The target is a HicB family antitoxin from the Terrabacteria group, part of a bacterial toxin-antitoxin system. The site combines a helical face with neighbouring strands and loops, and the binder is a helical miniprotein of 87 residues.

Target sequence: MTEKNLDYYLTLPYPIRVYPEPDGSGYTAEVVDLPGCITCADTMPELWDMIEDAKHGWLELALADGNSIPEPSSPSVNEELSGKLTVRVPRSLHRKLIEQAQREGVSLNQFINASLAETIGLKRAA

Starting binder sequence: MSDEEARKMVELLLQMFSLAVAELVEKYPALERQILEKKEELMREAEEEMEGMTPNEQADYLVEWSHIQARALRAEFKRRNREYEAQ

In silico complex, binder last:
Amino acid sequence: MTEKNLDYYLTLPYPIRVYPEPDGSGYTAEVVDLPGCITCADTMPELWDMIEDAKHGWLELALADGNSIPEPSSPSVNEELSGKLTVRVPRSLHRKLIEQAQREGVSLNQFINASLAETIGLKRAA
Amino acid sequence: MSDEEARKMVELLLQMFSLAVAELVEKYPALERQILEKKEELMREAEEEMEGMTPNEQADYLVEWSHIQARALRAEFKRRNREYEAQ
């Protein structure tokens, strides 16, 4: 059994979620799959350094104590047709999708799936 | 999560908070005493709040608590440092 060490985990593609503070005072970053691995900073360059340090510390402490370390969910491999898809859409389209899903009383995901299924499997000639 | 895994997570989260405080002290070394006193106060309050919780409840509590308090500390001591430098 190969031991997973700090270098192994540091190479894994942990997604980092970044969002601005509501009051404009700075930014928050969190490593999505590592509970409590979160920090904030006044600027994006500072934030990047701080979240990388936090990830390093989290993994180092977890290894030292023998904690279970979650591995990231990877979106880069098809995951044997997992059904997960990521697309970029214009902001105006994103808003219209949200609004239409709300009008129909379904989740955004449900609305998108139904729309894609109609286009692919039951596409109209018009 | 097992109780043992949850207890390890609780310790990890407290250690992460301590690291965040250490980073704050490095940023504002003139305020080290004040920062560390506030850290001890916050830790004592968290321990009191966690009395009676299961280890899993404690871990859930500390995930949110550590971030909220680290952010509050940064904002507070950024302000105090500006006041200190203005004297």

At the start, binder helix 1 lies against target A54, W58 and L61, while helix 3 crosses target G36, I38 and C40. Acidic target residues, including E21, D42, E46, D53 and D65, surround these surfaces. Each design below is built on and compared with the working design, the best one so far. All structures and binding effects are computational predictions, with no experimental measurement behind them.

How does predicted binding shift, if at all, with R71T in the starting binder? It shifts downward. On helix 3, R71 forms a salt bridge with target E21 and rests against C40, whereas threonine only grazes target T28. The short, neutral side chain probably lacks both the reach and the charge for this spot, and R71 stays.

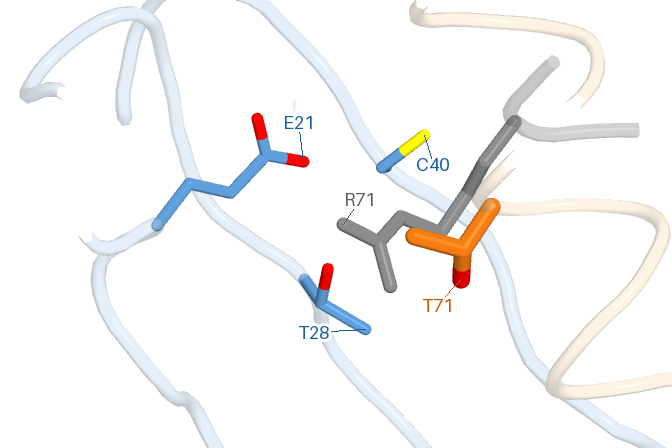
R71T beside target E21, T28 and C40, with the old side chain gray, the new one orange and target residues blue. Only one of the repeated predictions is pictured each time, with dashes for its possible hydrogen bonds; the description keeps to bonds found in a majority of the models.

What is the predicted consequence of E23K for binding? Greatly enhanced binding. On helix 1, E23 holds a negative charge near target D53. Lysine forms a salt bridge there and packs against target M50 too, so the likely explanation is that repulsion becomes attraction. Elsewhere, binder K27 and R74 gain salt bridges to target D42 and E21, respectively. E23K enters the working design.

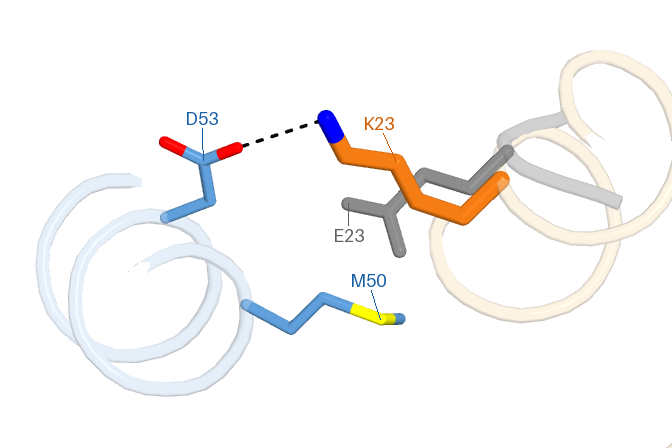
E23K with target M50 and D53.

What is the computed verdict on E11M, L12E and L19V together: tighter, looser or the same? Much looser, and the edits are dropped. In the working design, L12 lies against target W58 and L61, while binder E11 and L19 make only glancing contact. The variant cannot be placed reliably on the target, so its contacts are unknown. Putting a charge against a hydrophobic patch is a plausible cause, though L12E is not tested alone.

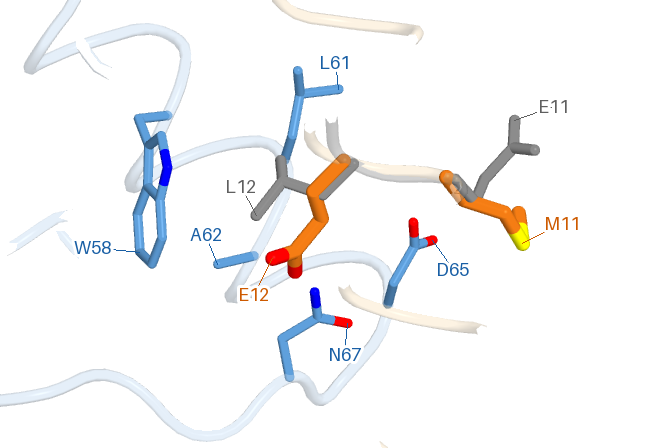
L12E and E11M, laid onto the earlier design's pose, near target W58, L61 and D65.

Do L13M, Q15Y and M16H compromise predicted binding relative to the working design? Yes, severely, so none is kept. Beforehand, binder Q15 meets target L61, binder M16 meets A54 and W58, and binder L13 just brushes P35 and G36. No trustworthy arrangement emerges for the new complex. A polar histidine ring may be a poor substitute for flexible, nonpolar methionine, but the three effects cannot be separated.

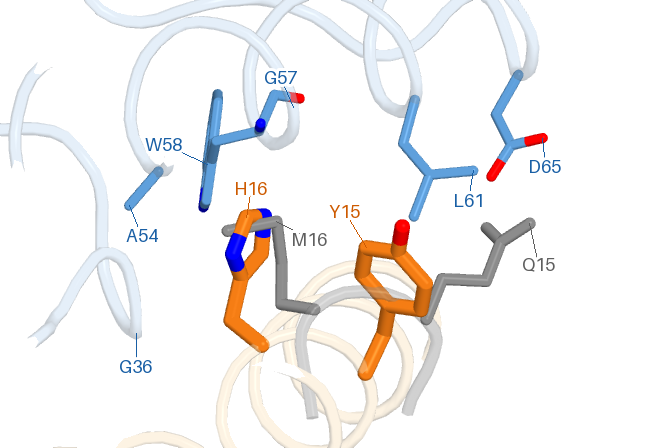
M16H and Q15Y with target A54, W58 and L61.

Which way, if any, does modelled binding move with V63I, S66L and H67R? It moves upward. On helix 3, I63 settles against target P35, which valine hardly reaches, and L66 meets target G36, where serine has no lasting contact. R67 keeps histidine's contact with target I38, giving up target T28 and a hydrogen bond to Y19 for a salt bridge with E30. Fuller coverage of the loop and the new charge pair may both help. All three edits carry forward.

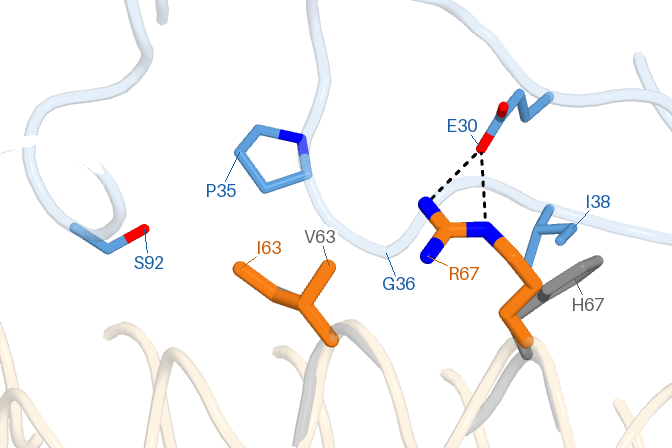
H67R and V63I near target E30, P35, G36 and I38, with the old binder laid onto the new pose.

What does E57V mean for predicted binding? Essentially unaltered binding. Neither glutamate nor valine at this helix 3 position keeps in contact with the target, which probably explains why removing a charge matters so little. The working design retains E57.

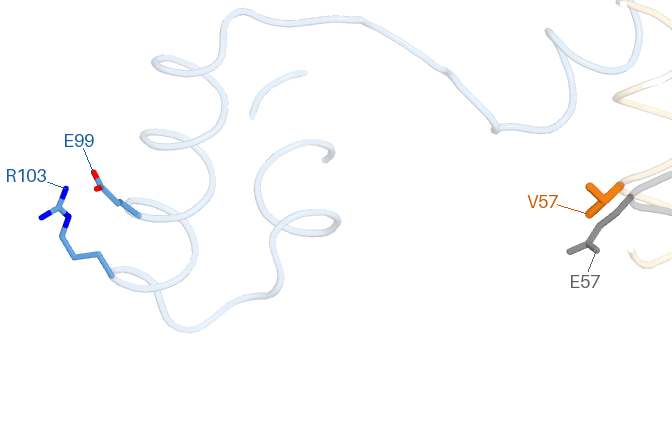
E57V with target E99 and R103.

Is binding expected to be tighter, looser or the same with E11K, A20Y and R67H? Tighter. Two helix 1 positions without a steady partner now engage: K11 forms a salt bridge with target D65, and the large Y20 ring spans target T39, C40 and M50. The restored H67 hydrogen-bonds to target E30 in place of arginine's salt bridge. The added helix 1 contacts plausibly supply the gain, although no edit is isolated here. All three join the working design.

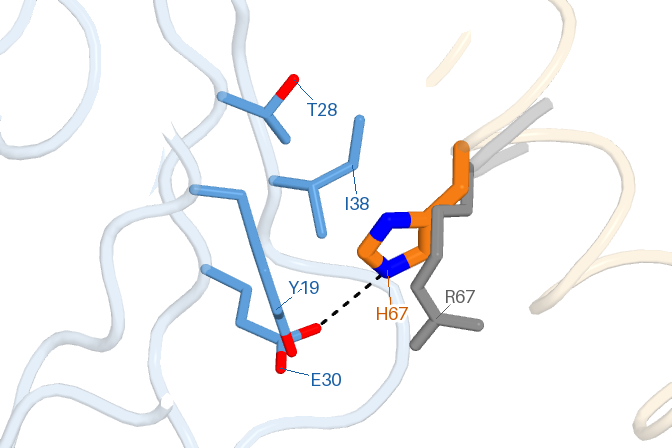
R67H among target Y19, T28, E30 and I38.

Do K8I, L13I and M16I weaken modelled binding? Yes, greatly, and they are set aside. Binder I8 touches target N67 but loses the backbone hydrogen bond seen with lysine, and position 13 remains marginal. I16 keeps target A54 and W58 while losing C37, and binder H67 lets go of target E30. Isoleucine branches near the backbone and may fit less well than methionine, but the lost hydrogen bonds could matter too.

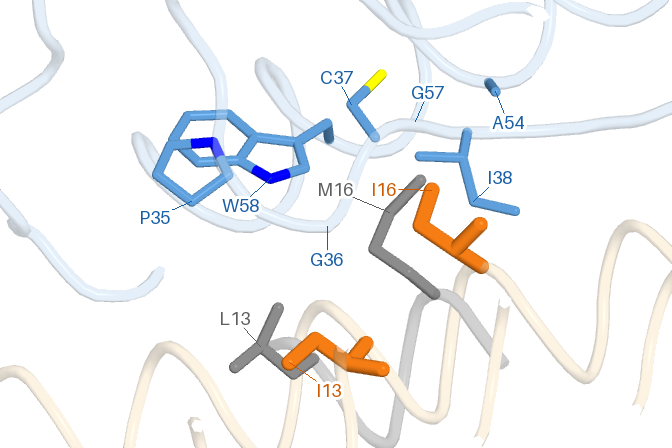
M16I and L13I near target G36, C37, A54 and W58.

How, if at all, does predicted binding shift with M16I, K23L and H67M? It shifts sharply downward. Binder I16 now reaches only target W58. L23 loses lysine's hold on target M50 and D53, and M67 keeps target I38 but not the hydrogen bond to E30. Binder Y20 also loses its packing. The damage appears to be spread over both helices, and the working design stands.

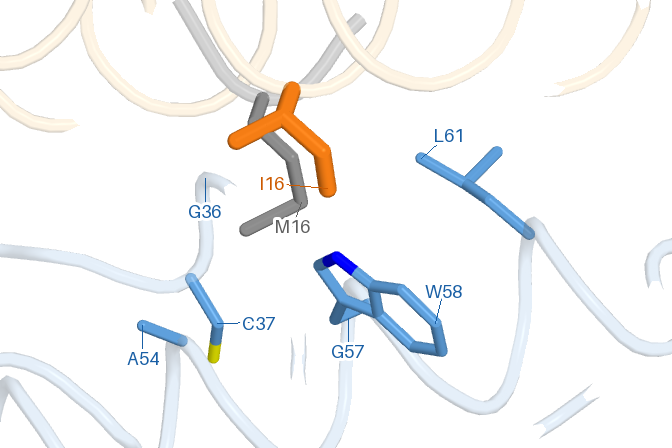
M16I with target C37, A54, W58 and L61.

What is the computed effect of K27E, L66F and R74V? Greatly reduced binding, so none carries forward. Binder K27 pairs with target D42 and E46, whereas E27 puts a like charge beside E46. Binder R74 hydrogen-bonds to target S25, pairs with D42 and lies against C40 and A41; valine keeps only C40. F66 meets target G36 and I38 just as leucine does, making the two edits that remove positive charge the likelier causes.

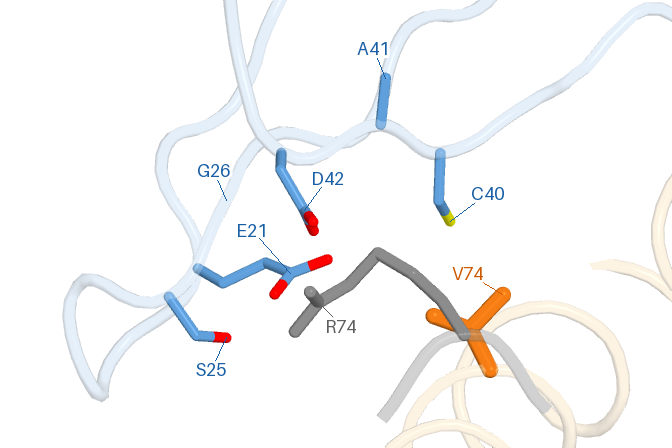
R74V near target S25, C40, A41 and D42.

What is the predicted verdict on K11H: tighter, looser or the same? About the same. Lysine's salt bridge to target D65 gives way to a faint touch from histidine. This suggests that the bridge contributes little, and that the earlier gain may owe more to the edits accompanying E11K. The working design keeps K11.

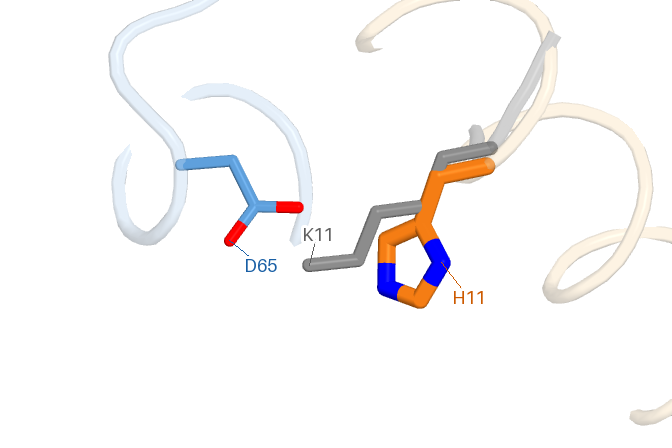
K11H beside target D65.

Are L12Y, Y20V and R71T expected to compromise binding? Yes, by a wide margin. Binder Y12 leaves target W58 and L61 for A62, D65 and N67, making a hydrogen bond to D65. V20 loses the ring's contacts with target T39, C40 and M50, and T71 loses the salt bridge to target E21. R71T is unfavorable even alone, and the lost hydrophobic packing probably adds to the cost. The edits are discarded.

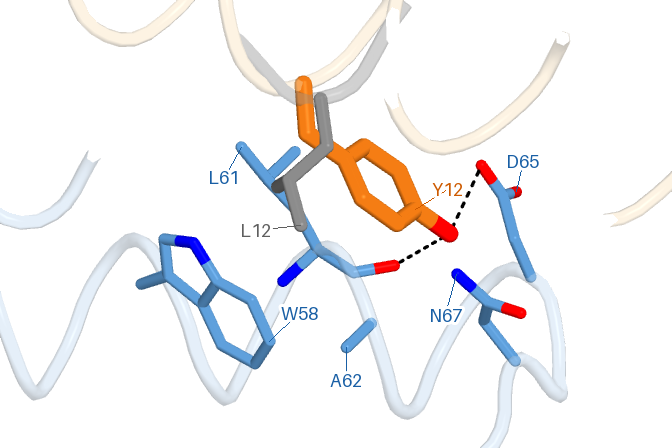
L12Y with target W58, L61, A62, D65 and N67.

Does computed binding shift with Q15K, A72E and R74H? Not appreciably. K15 keeps glutamine's contact with target L61 and pairs with D65, while binder K11 loses that pairing. Position 72 stays out of contact. H74 gives up target S25 but retains C40 and A41 and hydrogen-bonds to D42, which also gains a salt bridge from binder K78. Binder Y20 loses some packing. Gains and losses seem to balance, and the working design is unchanged.

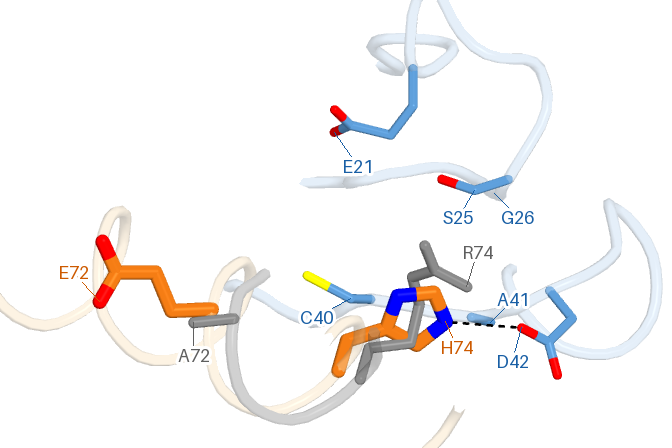
R74H and A72E with target S25, C40, A41 and D42.

What follows for predicted binding from Q15K, Y20F and R74H? Roughly unaltered binding, and the edits are not adopted. Binder K15 again pairs with target D65, and H74 again hydrogen-bonds to target D42. F20 keeps target T39 and C40, though not M50, suggesting that the ring matters more here than tyrosine's hydroxyl.

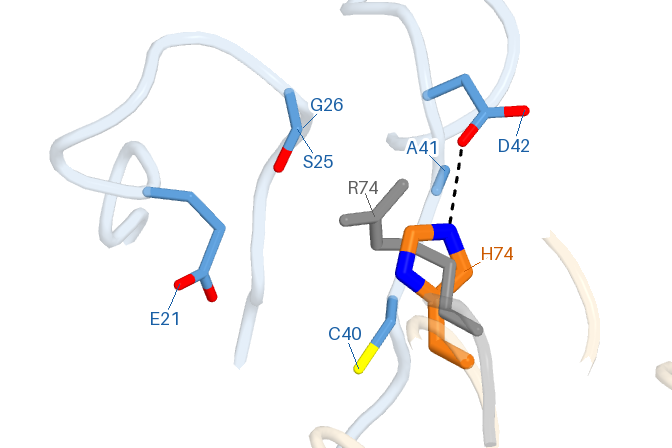
R74H near target E21, S25, C40, A41 and D42.

With L12N, M16V and R71I, is modelled binding tighter, looser or the same? Far looser. Polar N12 only skims leucine's target partners, W58 and L61. The shorter V16 keeps target W58 but loses C37 and A54, and I71 cannot replace arginine's salt bridge to target E21. Each loss could contribute, and the working design remains as it is.

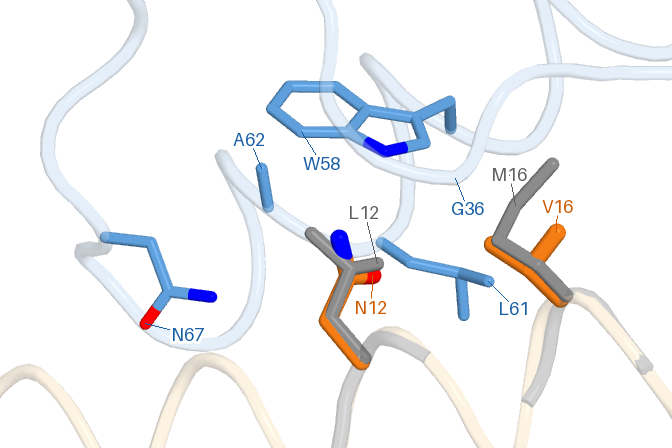
M16V and L12N near target W58 and L61, with the old binder laid onto the new pose.

Do Y20F, K23Q and L66A compromise predicted binding? Yes, they do. Q23 hydrogen-bonds to target T39, D53 and the M50 backbone but lacks lysine's salt bridge. A66 loses target G36 and scarcely reaches I38, while F20 again holds target T39 and C40. Since Y20F is tolerated in another combination, the lost charge and reduced loop coverage are the likelier causes. None of these edits is kept.

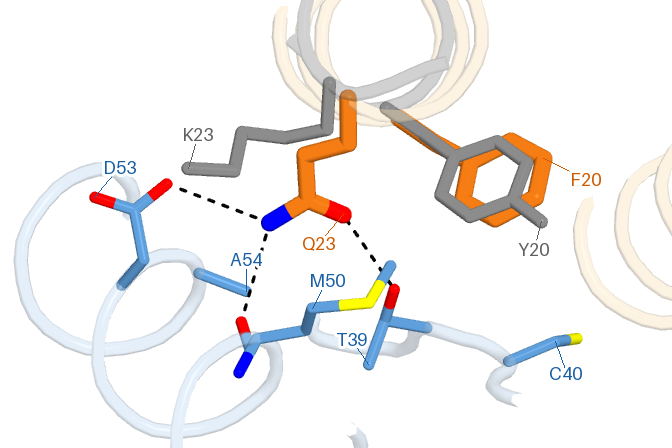
K23Q and Y20F with target T39, C40, M50 and D53.

The best design overall carries E11K, A20Y, E23K, V63I and S66L, with position 67 back at its original histidine. It is predicted to bind far better than the start, and its interface is modelled with confidence.

Final binder sequence: MSDEEARKMVKLLLQMFSLYVAKLVEKYPALERQILEKKEELMREAEEEMEGMTPNEQADYLIEWLHIQARALRAEFKRRNREYEAQ

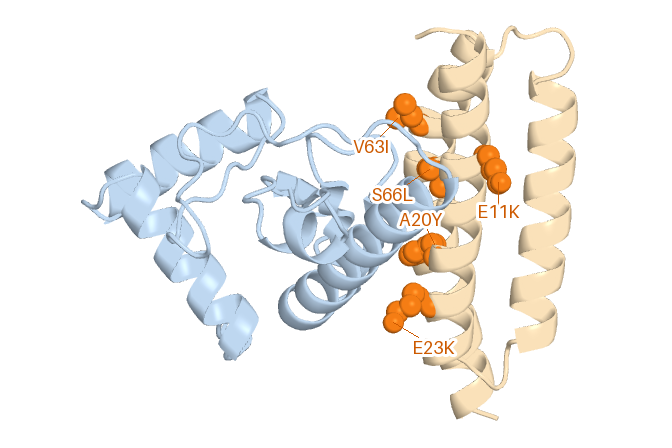
The whole final complex, with the target pale blue, the binder pale orange and side chains that differ from the start as orange spheres.

For this target, the predictions favor hydrophobic packing bordered by positive charge. On binder helix 1, that means leucine at 12 against target W58 and L61, flexible methionine at 16 against C37, A54 and W58, and an aromatic ring at 20 over T39 and C40. On helix 3, they favor sizeable nonpolar side chains at 63 and 66 over target P35, G36 and I38, and histidine or arginine at 67 to engage E30. These preferences are inferred from combined edits.

The clearest single-edit evidence supports binder K23 opposite target D53 and binder R71 opposite target E21. Lysine at binder position 27 and arginine or histidine at 74 appear to suit the acidic area around target D42, while binder positions 11, 57 and 72 tolerate the changes tried. The predictions argue against acidic side chains facing the target's acids, polar or bulky replacements for binder L12, branched or polar replacements for M16, and small side chains at 20, 66, 71 or 74.